Minibinder variants against DarP

The target was the dual-action ribosomal maturation protein DarP, from Betaproteobacteria.

Target sequence: MHVNEKNRTPKKEDLDAGPSKSELKRQMTERQKLAEVLASLSSDGLKSIPMDEAIKVAIAETPKIKSFEAIRRHKQYLGKLMRFLDDEELATIQKRLDAIQGVSKAETAKLHFLESYRDRLVADDAAFTKMIEQYPDMDIQNMRTMIRNARKEKEMNKPPKAYREIFRVLKDMGI

Starting binder sequence: MHNMSPKVKKAIAYARAIVRRAKRKDPDSPLYIVLLAFFRQAVKYAKEGNMKKYRRYYLFLMFYYEVYKDVLDSDDD

Predicted structure:
């Protein structure tokens, strides 16, 4: 049996069959973060999470706790509670949270796309020409007027009324 | 209804006293509302004979009580 220094002293934690101290701390931190995300959800968001209703009651009470000492204790409790859920329950909860966050990111990206589209319309007549080609059933004169008014508002340093209206119309058109 | 053991009946009676004390202190408090929610689940599962779920929700109740025990039992009640 060849026993040498390489075999006897493997790299950090290679021989540790259980989770390392660093891994245990990471898991505890993850449970606390999960509890905080759940506590930050809207009422409708929390309602959609697949977990026991009594647990949801405990989470939903978070905003009613006003003392900073009491809210700290409550959040610590919720974190401890998450550690007692089994792996299947935790995975199901996390999957739903990921879906909720993905929807929110997609909504944000759509809003940014519409803002960029509006800015191109105001800046570039060629962009409006392309829009007419893509959306032949749109109210062309109304949009043209809004674009002209938005340019005038900016030039004259007026409130951006028409500029905001363009965004609303783009959104309603489902662009 | 499942026939509960004397140990379980005694434990439920103990938990009920905690919930009643929290109610007397403030029936609108998050403390009472959370304790009651877990108490109801513990009793439900005990009656159904689901000892795994009973112990789970009894533990959740007792953990919450331990966090707020000083408030429930405090000198400034």
């Amino acid at each position: 049996m060849h026993v040498n220094e390489k075999n006897r002293t493997p790299k950090k934690e290679d021989l540790d069959a259980g989770p390392s101290k660093s891994e245990l701390k990471r898991q505890m931190t993850e449970r606390q973060k999960l509890a905080e995300v759940l506590a930050s959800l809207s009422s409708d968001g929390l309602k959609s999470i697949p977990m026991d209703e009594a647990i949801k009651v405990a989470i939903a009470e978070t905003p009613k706790i006003k003392s900073f000492e009491a809210i700290r204790r409550h959040k610590q409790y919720l974190g401890k509670l998450m550690r007692f859920l089994d792996d299947e329950e935790l995975a199901t909860i996390q999957k739903r949270l990921d879906a909720i966050q993905g929807v929110s990111k997609a909504e944000t990206a759509k809003l940014h796309f519409l803002e960029s589209y509006r800015d191109r319309l105001v800046a570039d007549d060629a962009a409006f020409t392309k829009m007419i080609e893509q959306y032949p059933d749109m109210d062309i004169q109304n949009m043209r007027t809004m674009i002209r008014n938005a340019r005038k508002e900016k030039e004259m340093n007026k409130p951006p009324k028409a500029y905001r209206e363009i965004f609303r119309v783009l959104k309603d058109m489902g662009i | 209804m499942h026939n509960m053991s004397p140990k379980v009946k005694k434990a439920i009676a103990y938990a009920r006293a905690i919930v009643r004390r929290a109610k007397r202190k403030d029936p609108d408090s998050p403390l009472y509302i959370v304790l009651l929610a877990f108490f109801r689940q513990a009793v439900k599962y005990a009656k159904e004979g689901n000892m795994k779920k009973y112990r789970r929700y009894y533990l959740f109740l007792m953990f919450y009580y331990e966090v707020y025990k000083d408030v429930l039992d405090s000198d400034d009640d």

All structures and outcomes here were computed, and none was tested at the bench.

Grafting P30->A onto helix 2 of the starting binder greatly loosened its predicted grip. Proline had rested against target E61, K64 and I65. Alanine no longer reached K64, and binder V67 lost its backbone hydrogen bond to target R73. Alanine may have given up the ring's contact while offering nothing in exchange. The start remained the parent.

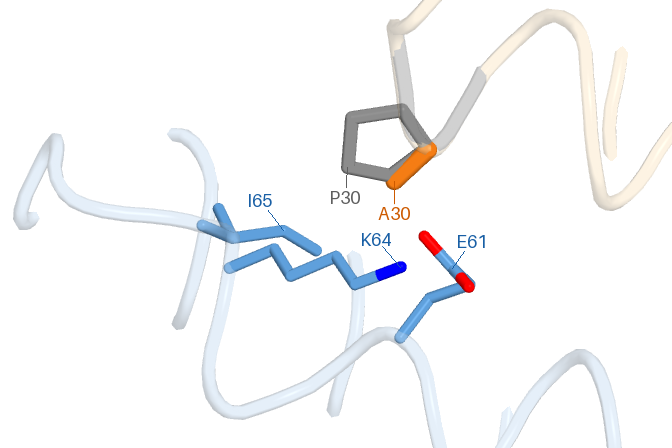
P30->A beside target E61, K64 and I65, with the old side chain gray, the new one orange and target residues blue. Here and below, any dashes link polar atoms that lie close in one sampled model; only those that persist from model to model count as bonds in the text.

Per the model, Q41->E in helix 2 probably did not alter affinity. Glutamine had lain against target A54, which glutamate only grazed, while binder K53 gained a salt bridge to target D52. These changes may have cancelled out. The mutation was not kept.

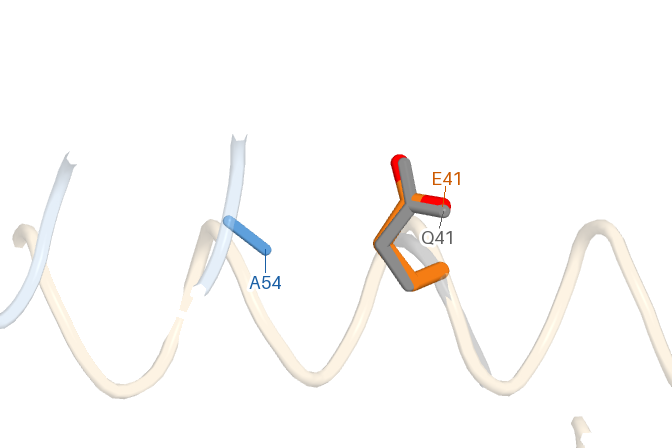
Q41->E near target A54, with the old binder laid onto the new pose.

As a result of R56->V in helix 3, predicted affinity was neither gained nor lost. Arginine had formed a salt bridge with target E89, whereas valine made no lasting contact, suggesting that the bridge was dispensable. The parent stayed.

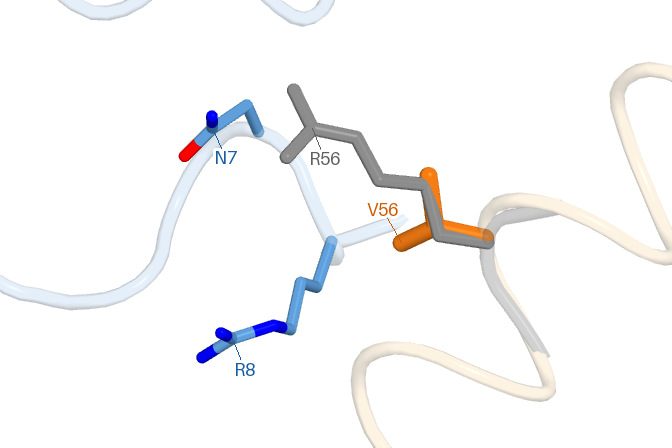
R56->V with target N7 and R8, the old binder overlaid on the new pose.

With R56->N made instead, binding was predicted to be poorer, and the candidate was dropped. Asparagine gave up the bridge to target E89 and only brushed target F84. Valine had lost the same bridge harmlessly, so the contacts did not explain the difference.

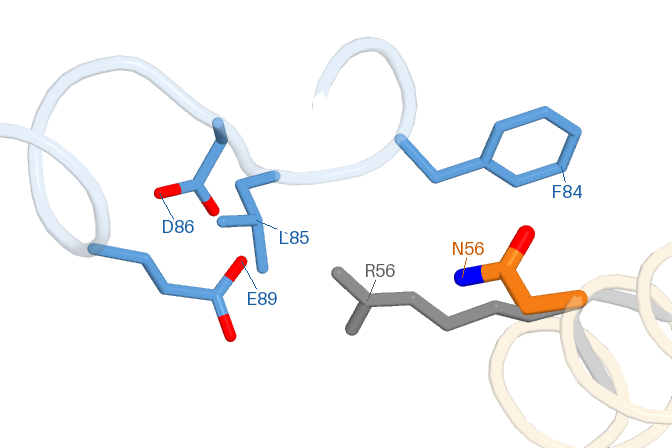
R56->N with target F84, L85, D86 and E89.

Back in helix 2, P30->S in the binder strengthened predicted binding. Proline's contacts with target E61, K64 and I65 narrowed to E61, but the serine hydrogen-bonded to it. Binder Q41 also gained a hydrogen bond to target D52, and binder R56 one to the backbone of target F84. A hydroxyl suited to the acidic E61 plausibly set serine apart from alanine. This candidate became the parent.

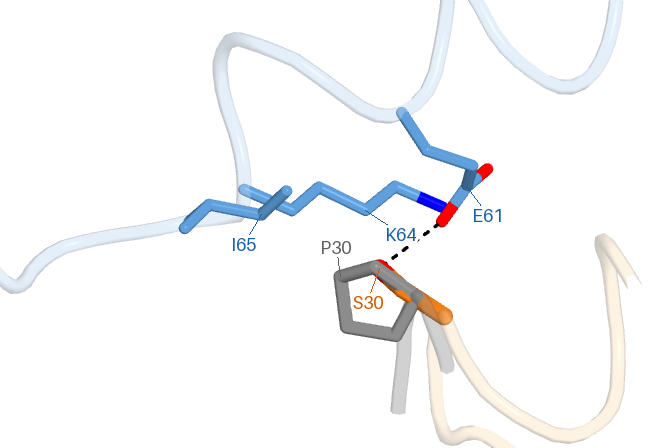
P30->S with target E61, K64 and I65.

Grafting F38->R onto helix 2 of the new parent sharply loosened its modelled grip. Phenylalanine had sat among target A54, I55, A58 and Y77. Arginine instead formed a salt bridge with target E61, the binder shifted, and its S30 and I33 lost hold of that glutamate. The nonpolar patch probably could not accommodate a charge. The parent was retained.

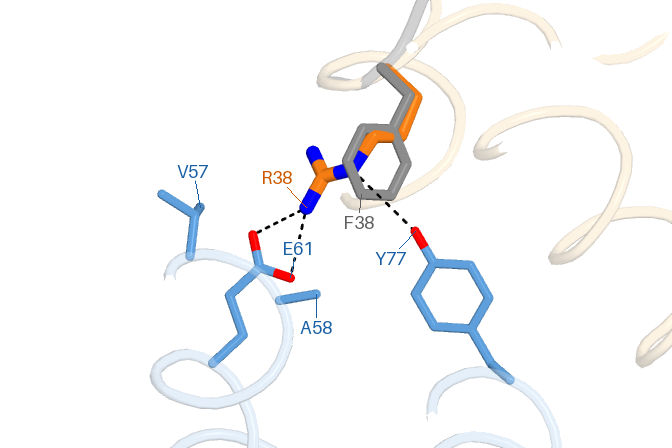
F38->R with target V57, A58, E61 and Y77, the old binder overlaid on the new pose.

Per the model, V34->K in helix 2 probably lowered affinity a great deal, and it was rejected. Valine had fitted against target A58 and E61. Lysine paired with the charge of E61, but the binder moved and again lost the contacts from its S30 and I33. A salt bridge seemed a poor trade for close nonpolar packing.

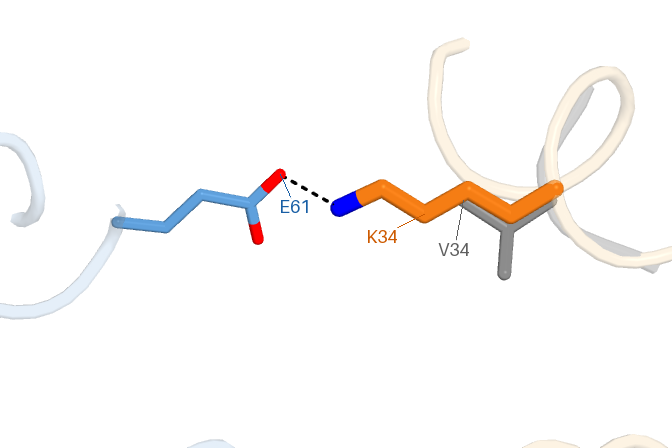
V34->K with target E61, the old binder overlaid on the new pose.

As a result of V34->Y, much predicted affinity was lost, and the parent stayed. The binder could not be placed reliably, leaving no new contacts to interpret. The ring may have been too large for valine's space beside target A58 and E61.

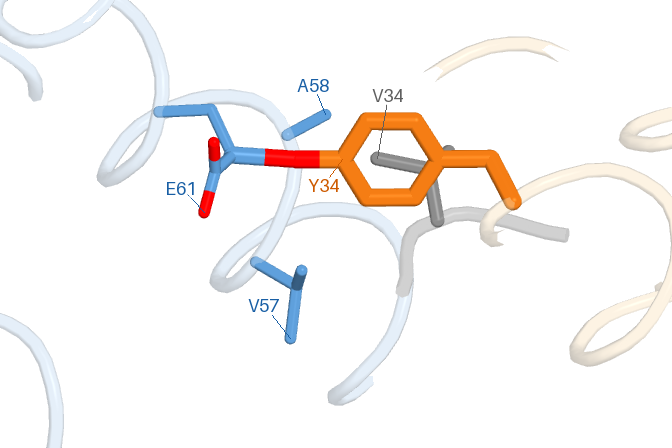
V34->Y with target V57, A58 and E61.

With Y68->F made in helix 3, binding was expected to be better. In the parent, tyrosine had only skimmed target A70, R73 and H74. Phenylalanine settled against them, and binder Y64 gained a hydrogen bond to target H74. Removing the hydroxyl probably let the ring seat more closely. This candidate, carrying S30 and F68, became the parent.

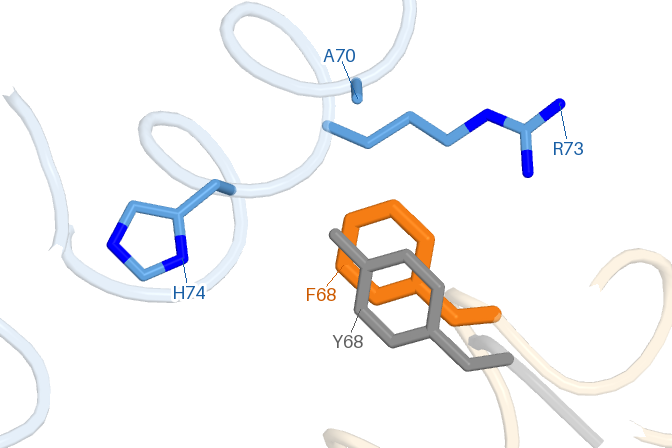
Y68->F with target A70, R73 and H74.

One helical turn away, Y64->L in the binder greatly weakened predicted binding and was discarded. Tyrosine had touched target H74 and Y77 and hydrogen-bonded to the histidine, whereas leucine kept only Y77. The pose shifted, and despite new contacts elsewhere, binder F68 left target R73 and binder F38 left target I55. Tyrosine's reach and hydroxyl may both have helped to orient the helix.

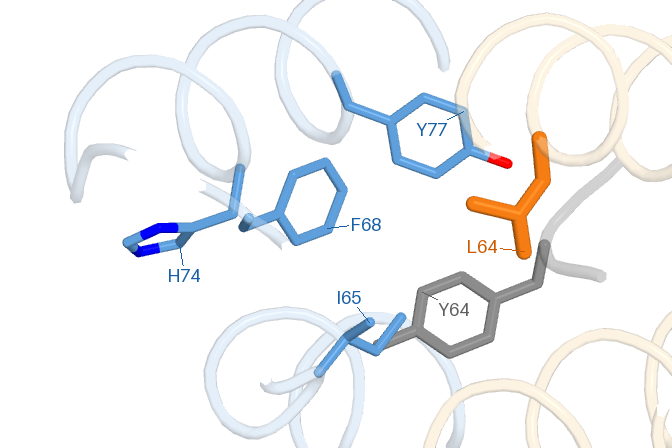
Y64->L with the target's I65, F68, H74 and Y77.

Grafting V34->S onto the parent severely loosened its predicted grip, and the mutation was dropped. No dependable pose emerged. Serine was perhaps too small and polar to replace valine against target A58 and E61. Together with lysine and tyrosine, it pointed to a need for a compact hydrophobic side chain.

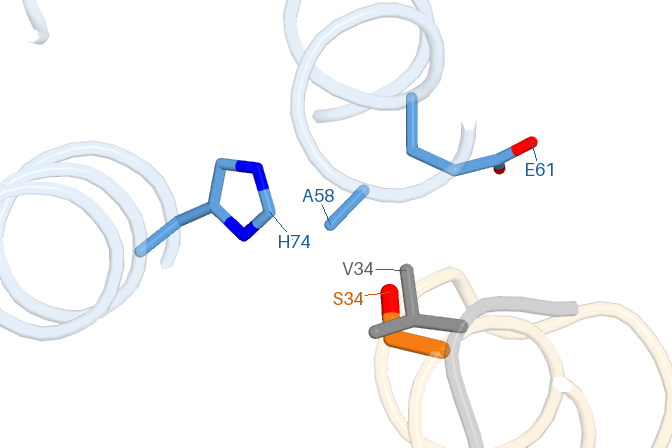
V34->S with target A58, E61 and H74.

Per the model, Q41->E, tried again on the current parent, probably left affinity unaltered. Glutamine's hydrogen bond to target D52 gave way to glutamate's contact with target A54. Binder Y57 lost contact with target I55, while binder R56 gained a salt bridge to target D52 that may have compensated. Glutamine was retained.

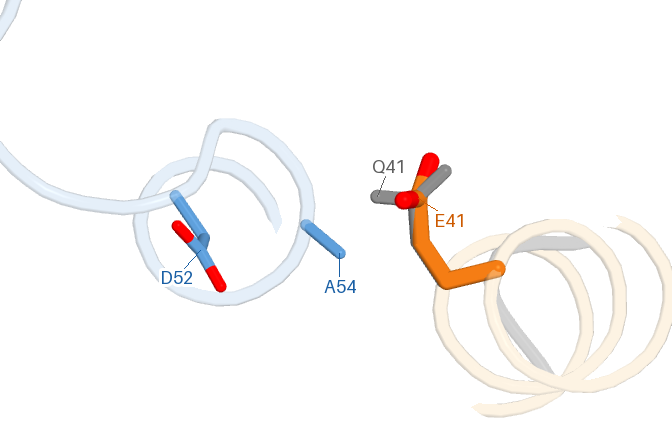
Q41->E with target D52 and A54.

As a result of F63->G in helix 3, computed affinity hardly moved. The ring had lain across target Y77, K80 and F84, while glycine scarcely reached Y77. Binder F38 and Y57 also lost contact with target I55. The contacts did not explain why these losses cost so little. The parent stayed.

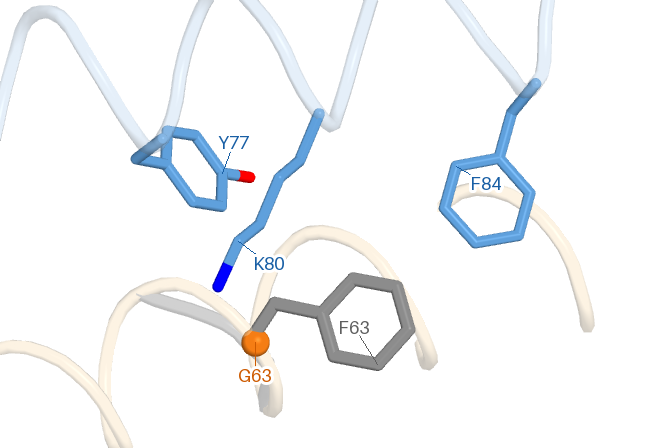
F63->G with target Y77, K80 and F84.

With F38->M made, binding was predicted to be comparable. Methionine held target A54 and Y77 but not I55, A58 or L81, and binder Q41 moved its hydrogen bonding from target D52 to the backbone of target E53 and A54. Set against arginine, this suggested that nonpolar character mattered more here than a ring. The mutation was not carried forward.

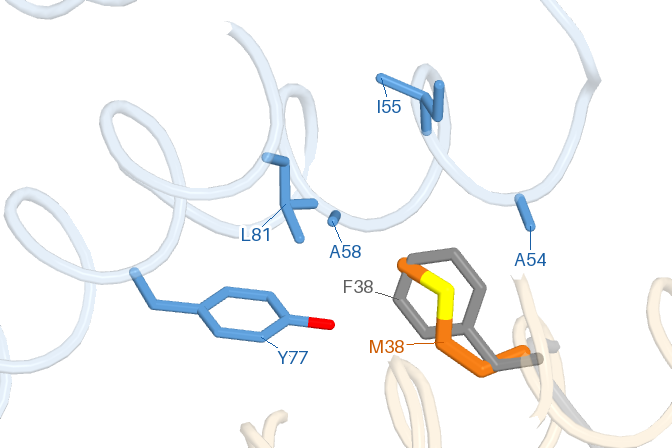
F38->M with target A54, I55, A58, Y77 and L81.

In helix 3, F68->Q in the binder weakened predicted binding and was set aside. Phenylalanine had covered target A70, R73 and H74, but glutamine made only glancing contact with R73, and binder D70 lost its salt bridge to that arginine. A flexible amide probably offered less packing surface than the ring.

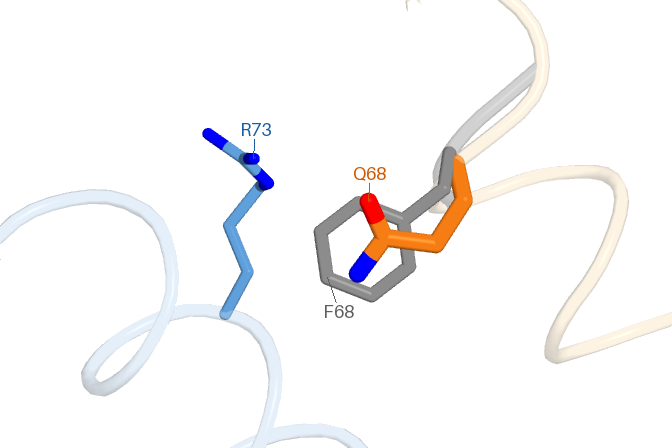
F68->Q with target R73, the old binder overlaid on the new pose.

Grafting Y57->R onto helix 3 of the parent greatly loosened its modelled grip. Tyrosine had hydrogen-bonded to target D52 and leaned on D52 and I55. Arginine, although opposite in charge to the aspartate, lay against target A54 instead. The pose changed, carrying binder S30 from target E61 over to H74 and Y77. Tyrosine's combination of ring and hydroxyl may have kept the binder in register. The parent was kept.

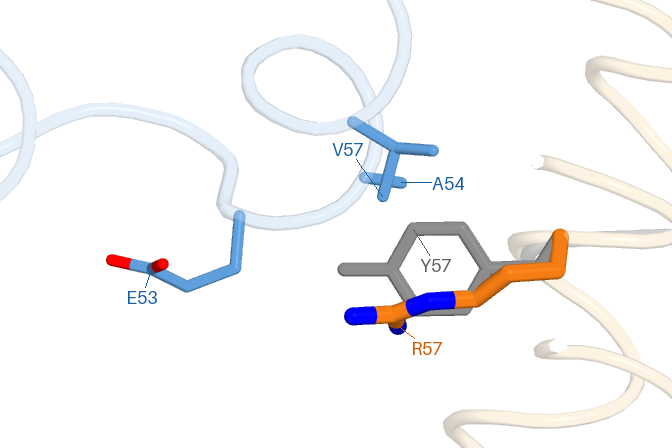
Y57->R with target E53, A54 and V57, the old binder overlaid on the new pose.

The best design overall carried P30->S and Y68->F. It was predicted to bind far better than the start, with a confidently modelled interface.

Final binder sequence: MHNMSPKVKKAIAYARAIVRRAKRKDPDSSLYIVLLAFFRQAVKYAKEGNMKKYRRYYLFLMFYYEVFKDVLDSDDD

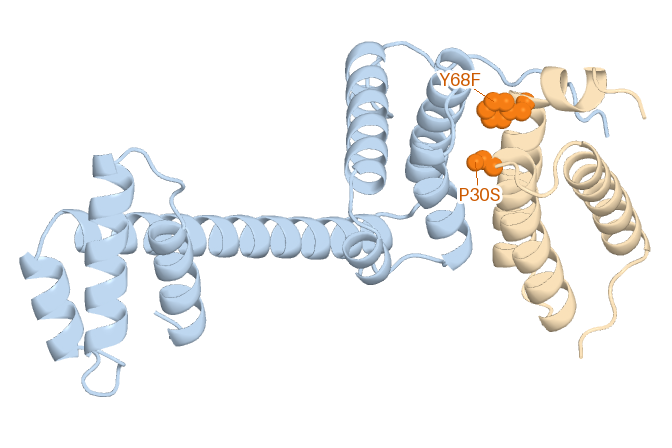
The final complex, with the target pale blue, the binder pale orange and the side chains from P30->S and Y68->F as orange spheres.

On binder helix 2, the predictions favored a small hydrogen-bond donor at position 30 facing target E61, a compact hydrophobic valine at 34 against target A58 and E61, and a sizeable nonpolar residue at 38, either phenylalanine or methionine, against target A54 and Y77. On helix 3, they favored tyrosines at 57 and 64, hydrogen-bonded to target D52 and H74 respectively, and phenylalanine at 68 against target A70, R73 and H74.

The binder tolerated glutamate at 41, valine at 56 and glycine at 63. The predictions argued against alanine at 30, bulky or polar residues at 34, asparagine at 56, leucine at 64 and glutamine at 68. They also strongly disfavored the positive charges tried at 34, 38 and 57, each of which displaced the binder despite the acidic target residues nearby.